The starting design is a 93-residue minibinder, and its target is a VapA/VapB family virulence-associated protein from Gilvimarinus, or possibly one domain of it. Every structure and binding outcome here comes from a model, and none has been measured.

Target sequence: MTAINEQPIRLATDFAKHCKGMLDASALSRAVQLLESTTENRLRTQTPLDAEGSLSSLIYYIKVRCCVAGGRCFSGRVWGQGLANSGTLCGDLYPAEGCSLDDVYCRTCEFTYTATPAYTAVYFFDFNELLLGHFQAGAVDKVYSAGKGEGGWR

Starting design: GFENYSREELIKRFEKLLDTIDELIDNSDKVTDKSKKLLKEEKKHFKEIEKKLKKEKDHEKKVKILKEVQEVMKEVLEDLQKRYGIKVKFFDN

Structure prediction before any mutation:
């Protein structure tokens, strides 16, 4: 929670760096702009929602989960070889500016994630690769990984 | 659960999932061009896993693969139902 508000420029910069090539250039630019705008308008940002999740490195894919406390759970998949270890995530879901929690639940069909030794972040997108929200959590593994996949909220 | 399914029963389930994806791709009224691309990517990955499953000889590894894959098949079908408004049943549901 506090880490995201104390590192506003770093969030958008890290997203742009790690998700470059995973999205159309215009979609990446729009998401970066939303992350920068949300950071600069901290007093107008929607209240973060407590969430738990996991990264699981399976044989053929990485499974990504994010469950909002008292709400729905996201499950997604990133095809290909994954992390060496699985882990749990504790953090917060931040709906993007202009998006409600229902928008995140109902419209998410794609996602990206970034896992670093310092944190794990999951970014939720609709069919047009519009950023709907993001889940910011602690680290799961000691190595860097990033990926793109598909999934939905239940 | 899945530990009781033969390799052939699970291959049959793979093929039915692939058929469901094909029906969605062919039903252009409800599926956009971008959605068709996403479905084709999902289909490709399931085909790759099915091919490896057919070649795998180690029973314990086969069971692990099958458990993981059926969990993903369930999630994909649930996403398809929600995203496109279709009604699909798993054979085990």
């Amino acid at each position: 929670m506090t880490a995201i508000n104390e590192q506003p420029i770093r969030l958008a910069t890290d997203f742009a760096k790690h998700c470059k090539g995973m999205l159309d250039a215009s979609a990446l630019s729009r998401a970066v702009q939303l992350l920068e705008s949300t950071t600069e308008n901290r007093l107008r940002t929607q209240t973060p929602l407590d969430a738990e999740g996991s990264l699981s490195s399976l044989i053929y894919y990485i499974k990504v989960r994010c469950c909002v406390a008292g709400g729905r759970c996201f499950s997604g998949r990133v095809w290909g070889q994954g992390l060496a270890n699985s882990g749990t995530l504790c953090g917060d879901l931040y709906p993007a500016e202009g998006c409600s929690l229902d928008d995140v639940y109902c419209r998410t069909c794609e996602f990206t994630y970034t896992a670093t030794p310092a944190y794990t972040a999951v970014y939720f997108f609709d069919f047009n690769e519009l950023l709907l929200g993001h889940f910011q959590a602690g680290a799961v593994d000691k190595v860097y990984s990033a990926g793109k996949g598909e999934g939905g909220w239940r | 659960g899945f530990e009781n399914y033969s390799r052939e029963e699970l291959i049959k389930r793979f093929e039915k999932l692939l058929d469901t994806i094909d029906e969605l791709i062919d039903n252009s009224d409800k599926v956009t061009d971008k959605s068709k691309k996403l479905l084709k990517e999902e289909k490709k990955h399931f085909k790759e896993i099915e091919k490896k499953l057919k070649k795998e000889k180690d029973h314990e590894k086969k069971v692990k693969i099958l458990k993981e894959v059926q969990e993903v098949m369930k999630e994909v079908l649930e996403d398809l139902q929600k995203r496109y408004g279709i009604k699909v049943k798993f054979f085990d549901n």

The binder presents its second and third helices to a surface of strands and loops. From helix 2, H45, F46 and I49 gather around the target's W79, while E42 hydrogen-bonds to it and forms a salt bridge with the target's R77. Along helix 3, K64, I65 and E68 cover the target's L58–Y60 loop, and V72 rests against the target's Y61 and W79. The binder's acidic E71, E75, E78 and D79 face the target's basic K63, R77 and R154.

Each variant carries replacements in the binder and is compared with the incumbent, the best design up to that point.

## Variant 1: positions 72 and 78

With V to W at position 72 and E to D at position 78, predicted affinity is much lower. The model cannot place this variant reliably, so its contacts are unknown. The binder's V72 lies between the target's Y61 and W79, where an indole may be too large. The shorter acid at 78 might also alter the salt bridge to the target's R154.

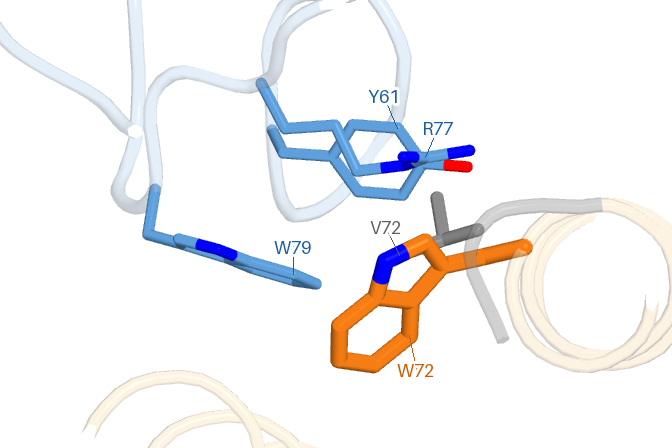
Binder V72W near the target's Y61, R77 and W79, with the old side chain gray, the new one orange and target residues blue. In every panel, a dashed line is a polar contact in that particular model; some don't hold up in repeat predictions, and the text doesn't count them.

## Variant 2: positions 65 and 75

I to Q at position 65, together with E to A at position 75, is strongly disfavored by the calculation. No dependable pose emerges. Glutamine puts a polar group where isoleucine meets the target's Y60, and alanine cannot keep the salt bridge to the target's K63. Either could account for the drop.

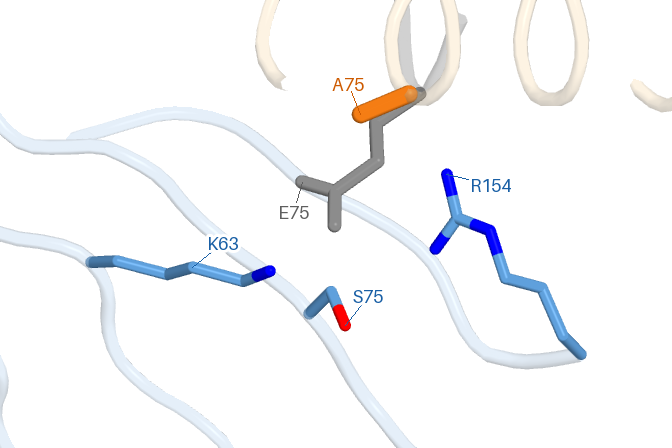
Binder E75A, overlaid on the earlier design's pose, with the target's K63, S75 and R154.

## Variant 3: positions 65 and 72

Replacing I with D at position 65 and V with R at position 72 gives a design far inferior by the score. Its placement is uncertain. Both replacements introduce charge where hydrocarbon touches the target's Y60, Y61 and W79, and the cost of stripping water from those charges is a plausible cause.

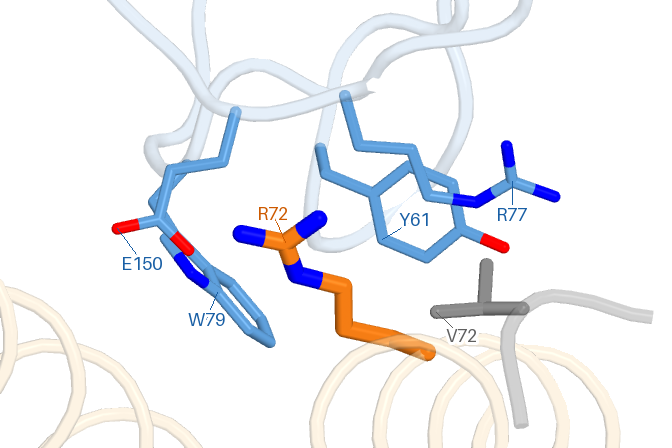
Binder V72R among the target's Y61, R77, W79 and E150.

## Variant 4: positions 68 and 78

E to Q at position 68 and E to Y at position 78 make the design much more likely to bind, by the model. The binder's Q68 keeps the contacts with the target's L58 and I59, including the hydrogen bond to the I59 backbone, and its own backbone now bonds to the target's Y61. The binder's Y78 leans against the target's R154 in place of a salt bridge, and R83 gains a hydrogen bond to the target's G151 backbone.

A neutral amide may suit the greasy loop better than an acid, and aromatic rings pair well with arginine, but the two effects cannot be separated. This variant becomes the incumbent.

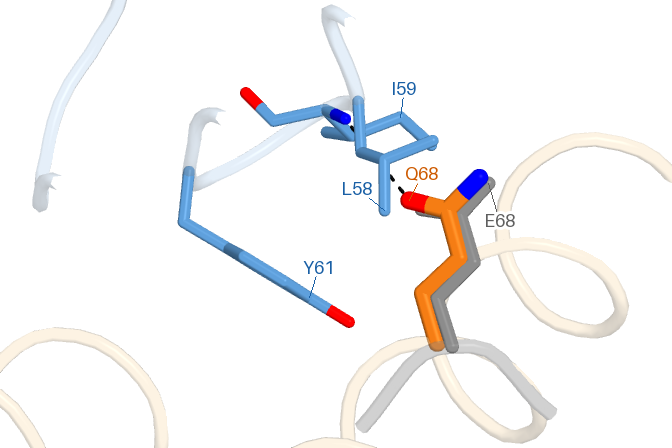
Binder E68Q beside the target's L58, I59 and Y61.

## Variant 5: positions 68 and 78

Q back to E at position 68, with Y to R at position 78, is predicted to be very damaging. The hydrogen bonds to the target's Y61 and G151 disappear. The new arginine also brings a positive charge close to the target's R154, which probably repels it. The incumbent keeps Q68 and Y78.

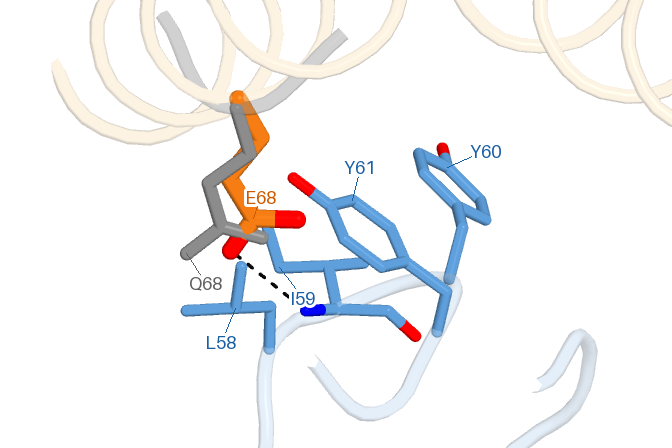
Binder Q68E with the target's L58, I59, Y60 and Y61.

## Variant 6: positions 46 and 52

For F to E at position 46 and K to E at position 52, predicted affinity falls sharply. The model finds no convincing arrangement. In the incumbent, F46 touches the target's W79 and K52 lies along the target's Y60. Glutamate offers less nonpolar surface than either and may be a poor partner for these rings.

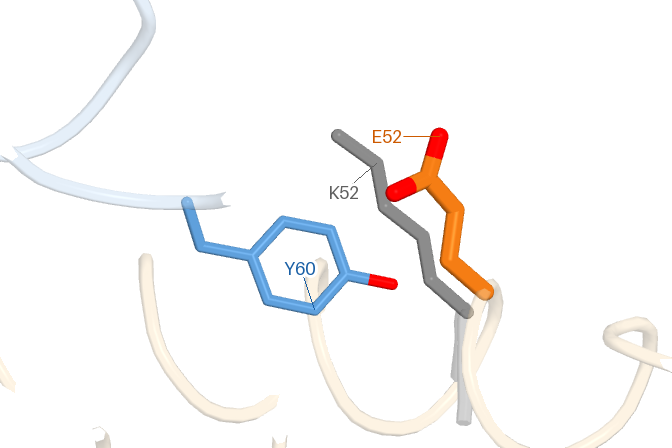
Binder K52E, overlaid on the earlier design's pose, next to the target's Y60.

## Variant 7: positions 34, 46 and 79

The calculation heavily disfavors K to M at position 34, F to N at position 46 and D to Q at position 79. There is no trustworthy pose to inspect. The binder gives up the lysine beside the target's N128, the ring against the target's W79 and the charge that pairs with the target's R77 and R154. The last two seem the likelier costs.

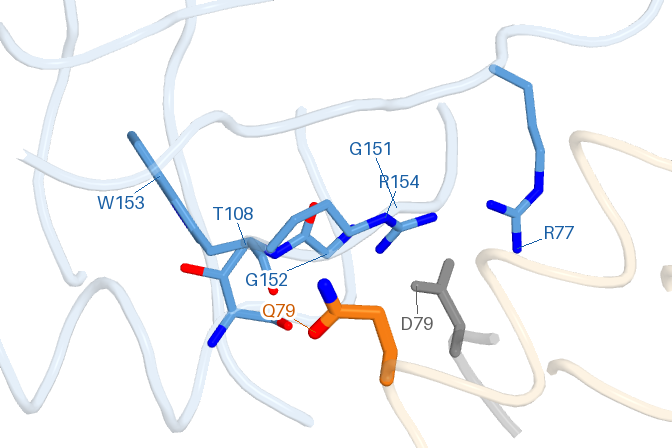
Binder D79Q, overlaid on the earlier design's pose, with the target's R77, T108, G151, G152, W153 and R154.

## Variant 8: positions 34, 45 and 79

K to Y at position 34, H to V at position 45 and D to T at position 79 leave the design far less likely to bind, by the model. The complex is again poorly defined. Threonine cannot form the aspartate's salt bridges, and valine may not reach the target's W79 as histidine does. The tyrosine's part is unknown.

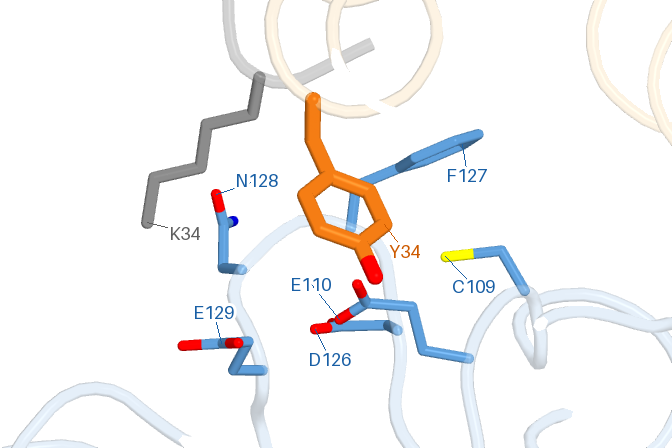
Binder K34Y, overlaid on the earlier design's pose, near the target's C109, E110 and D126–E129.

## Variant 9: positions 46 and 78

The variant with F to A at position 46 and Y to F at position 78 is markedly inferior by the score. It has no well-supported pose. Position 78 loses only a hydroxyl, whereas position 46 loses the whole ring that meets the target's W79. That makes alanine the stronger suspect, without clearing phenylalanine.

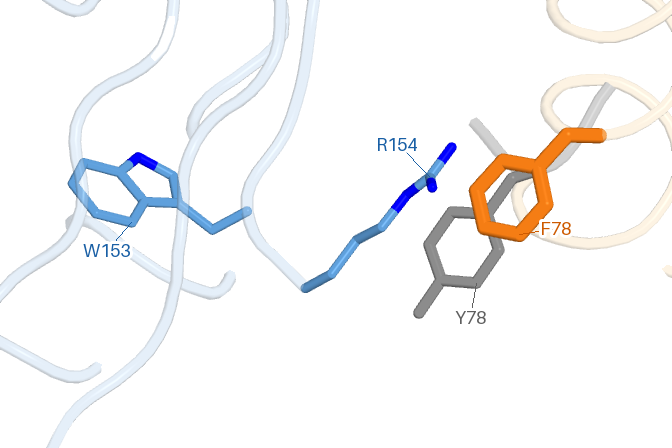
Binder Y78F beside the target's W153 and R154.

## Variant 10: positions 42, 75 and 79

E to D at position 42, E to D at position 75 and D to E at position 79 are together predicted to be advantageous. Each keeps its charge and changes its reach. The binder's D42 still pairs with the target's R77 and hydrogen-bonds to W79, and no longer presses against the target's E150, though that acid stays close.

The binder's D75 switches its salt bridge from the target's K63 to R154. The longer E79 releases R154, keeps R77 and reaches the target's G152 backbone with a hydrogen bond. The acids may now be better distributed between the arginines. All three replacements are carried forward.

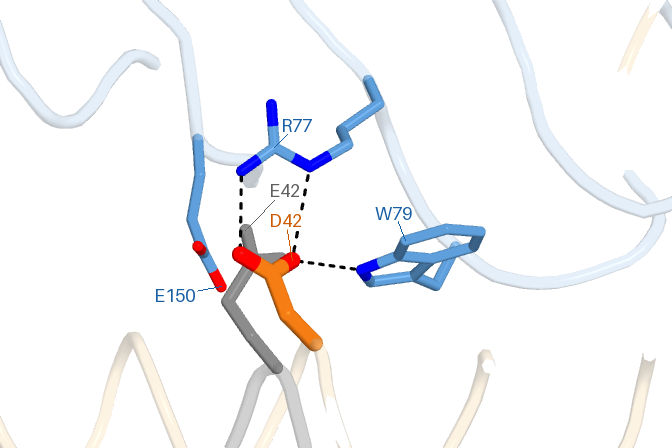
Binder E42D with the target's R77, W79 and E150.

## Variant 11: positions 46, 61 and 84

With F to W at position 46, K to R at position 61 and Y to V at position 84, the design is strongly disfavored by the calculation. The new tryptophan still meets the target's W79, and the arginine, like the lysine, only grazes the target's I59. Valine loses the tyrosine's faint touch on the target's F127. These small contact changes do not explain so large a decline.

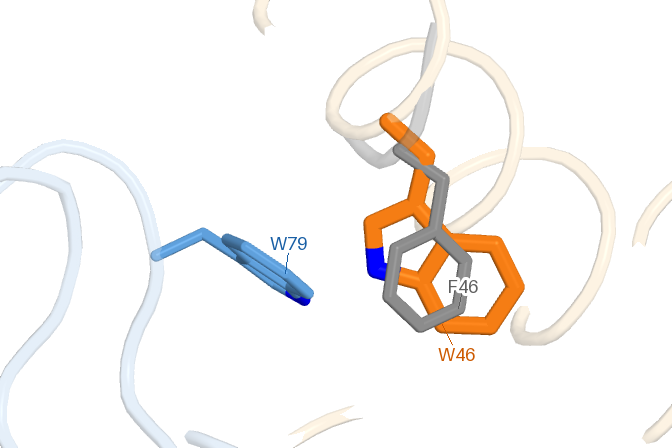
Binder F46W against the target's W79.

## Variant 12: positions 64 and 65

Predicted affinity is higher with K to I at position 64 and I to V at position 65. Where lysine only brushes the target's I59, isoleucine settles against it, and the smaller V65 still covers the target's I59 and Y60. The binder's Q68 gains packing with the target's Y61, although E71 loses its salt bridge to the target's K63. A closer nonpolar fit over the loop may be responsible. The pair joins the incumbent.

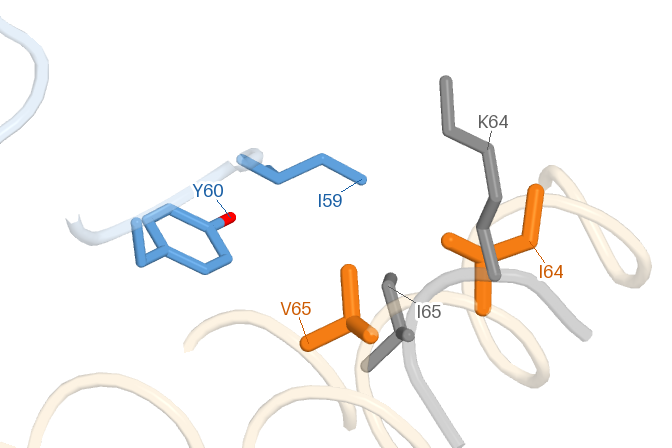
Binder K64I and I65V beside the target's I59 and Y60.

## Variant 13: positions 49 and 71

I to V at position 49 and E to I at position 71 are predicted to do substantial damage. The binder's I49 spans the target's Y60 and W79, but valine reaches only Y60. Position 71 trades a glancing contact with the target's Y61 for one with K63, and the binder's V65 slips off the target's I59. Thinner packing around the aromatics may outweigh a new salt bridge from the binder's D75 to the target's K63.

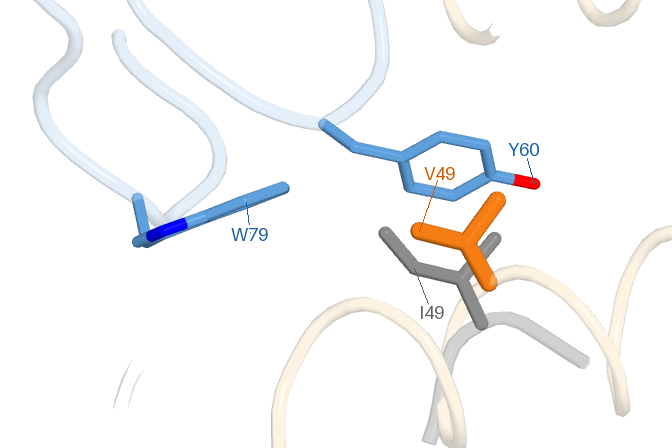
Binder I49V with the target's Y60 and W79.

## Variant 14: positions 41, 45 and 68

The model finds binding much less likely after E to K at position 41, H to Y at position 45 and Q to N at position 68. It settles on no credible pose. Asparagine may be too short to reach the target's I59 backbone, and tyrosine may crowd the target's W79. Position 41 has only marginal contact with the target's E150 in the incumbent.

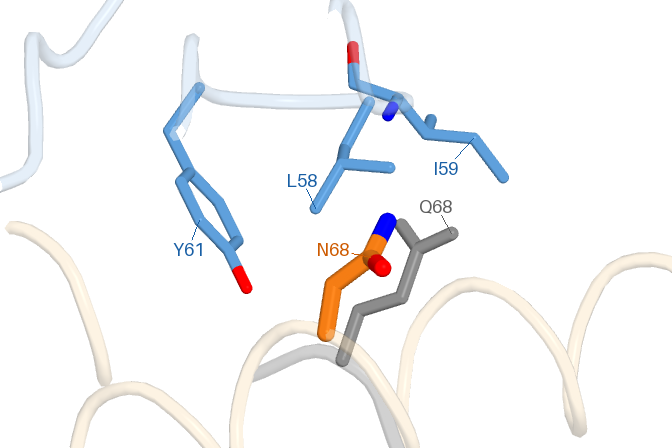
Binder Q68N, overlaid on the earlier design's pose, with the target's L58, I59 and Y61.

## Variant 15: positions 34, 45 and 71

Combining K to A at position 34, H to F at position 45 and E to K at position 71 is far inferior by the score. The binding geometry is unresolved. Alanine cannot reproduce the lysine's contact with the target's F127 or its hydrogen bond to N128. Phenylalanine lacks the histidine's polarity beside the target's W79, and the new lysine could repel the target's K63.

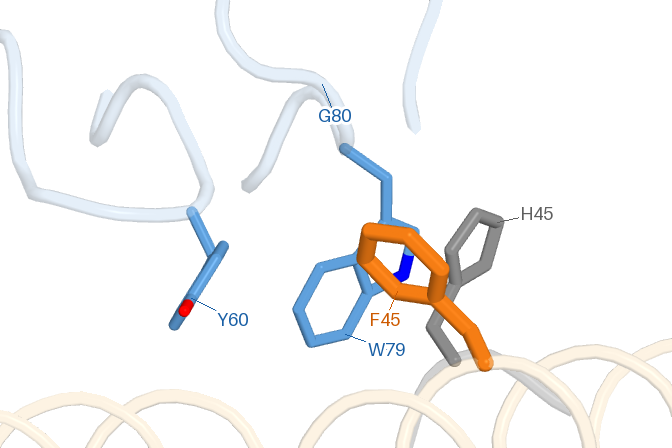
Binder H45F, overlaid on the earlier design's pose, near the target's Y60, W79 and G80.

## Variant 16: positions 72, 78 and 84

V to L at position 72, Y to D at position 78 and Y to L at position 84 lower predicted affinity greatly. Leucine 72 touches the target's Y61, R77 and W79 as valine does, yet the binder's Q68 loses its packing with Y61, perhaps because the added bulk shifts the helix. The binder's D78 forms a salt bridge with the target's R154, which does not rescue the variant, and L84 makes no consistent contact.

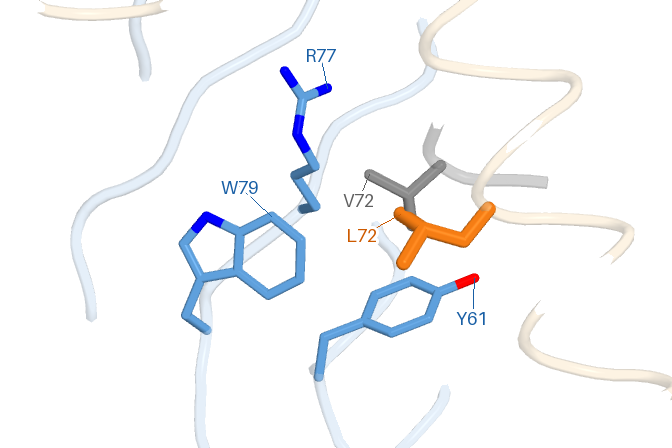
Binder V72L among the target's Y61, R77 and W79.

## Variant 17: positions 78 and 82

Y to L at position 78 and K to R at position 82 are predicted to be tolerated, with essentially no change. Leucine only skims the target's R154, but the binder's R82 now lies against that residue and may compensate. Like the lysine, it stays near the like-charged R72 of the target. The incumbent stands.

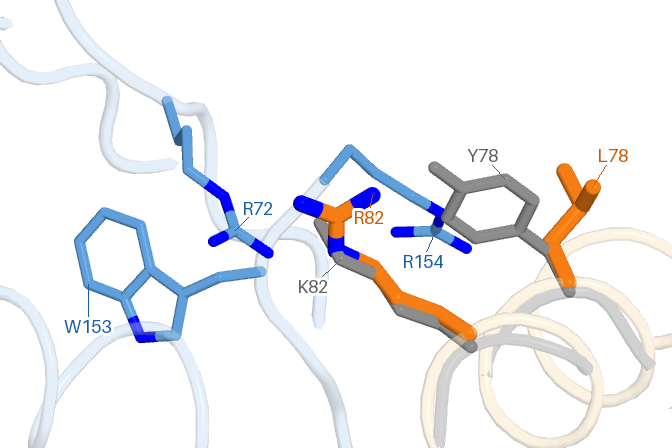
Binder Y78L and K82R with the target's R72, W153 and R154.

## The final design

The best design overall is variant 12, which the calculation strongly favors over the start and places confidently on the target. It carries D42, I64, V65, Q68, D75, Y78 and E79.

Final sequence: GFENYSREELIKRFEKLLDTIDELIDNSDKVTDKSKKLLKEDKKHFKEIEKKLKKEKDHEKKVIVLKQVQEVMKDVLYELQKRYGIKVKFFDN

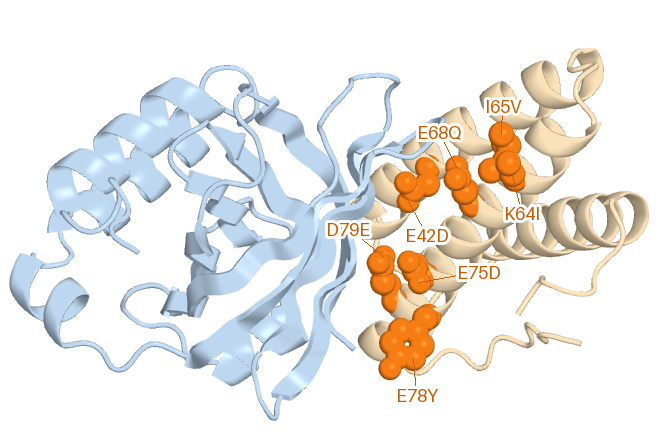
The whole final complex, with the target pale blue, the binder pale orange and side chains that differ from the start as orange spheres.

## What the predictions favor

Because replacements always come in groups, preferences at single positions are inferences. The target's Y60, Y61 and W79 appear to want closely fitted, mostly nonpolar partners, supplied by the binder's H45, F46, I49 and V72. Every variant that alters one of these fares much worse in the model, even with similar side chains.

Over the target's L58–Y60 loop, the predictions favor branched hydrophobic residues at binder positions 64 and 65, and glutamine at 68 for hydrogen bonding. For the target's R77 and R154, they favor acids of suitable length, namely aspartate at 42 and 75 and glutamate at 79. Tyrosine at 78 lies against R154, though leucine is tolerated when arginine occupies 82. The binder's K34, L38 and R83 complete the interface around the target's F127.

The changes to avoid, by these predictions, are charge or extra bulk in the aromatic patch, trimming the side chains that reach the target's W79, neutralizing the binder's acids at 75 and 79, and placing a positive charge at 78.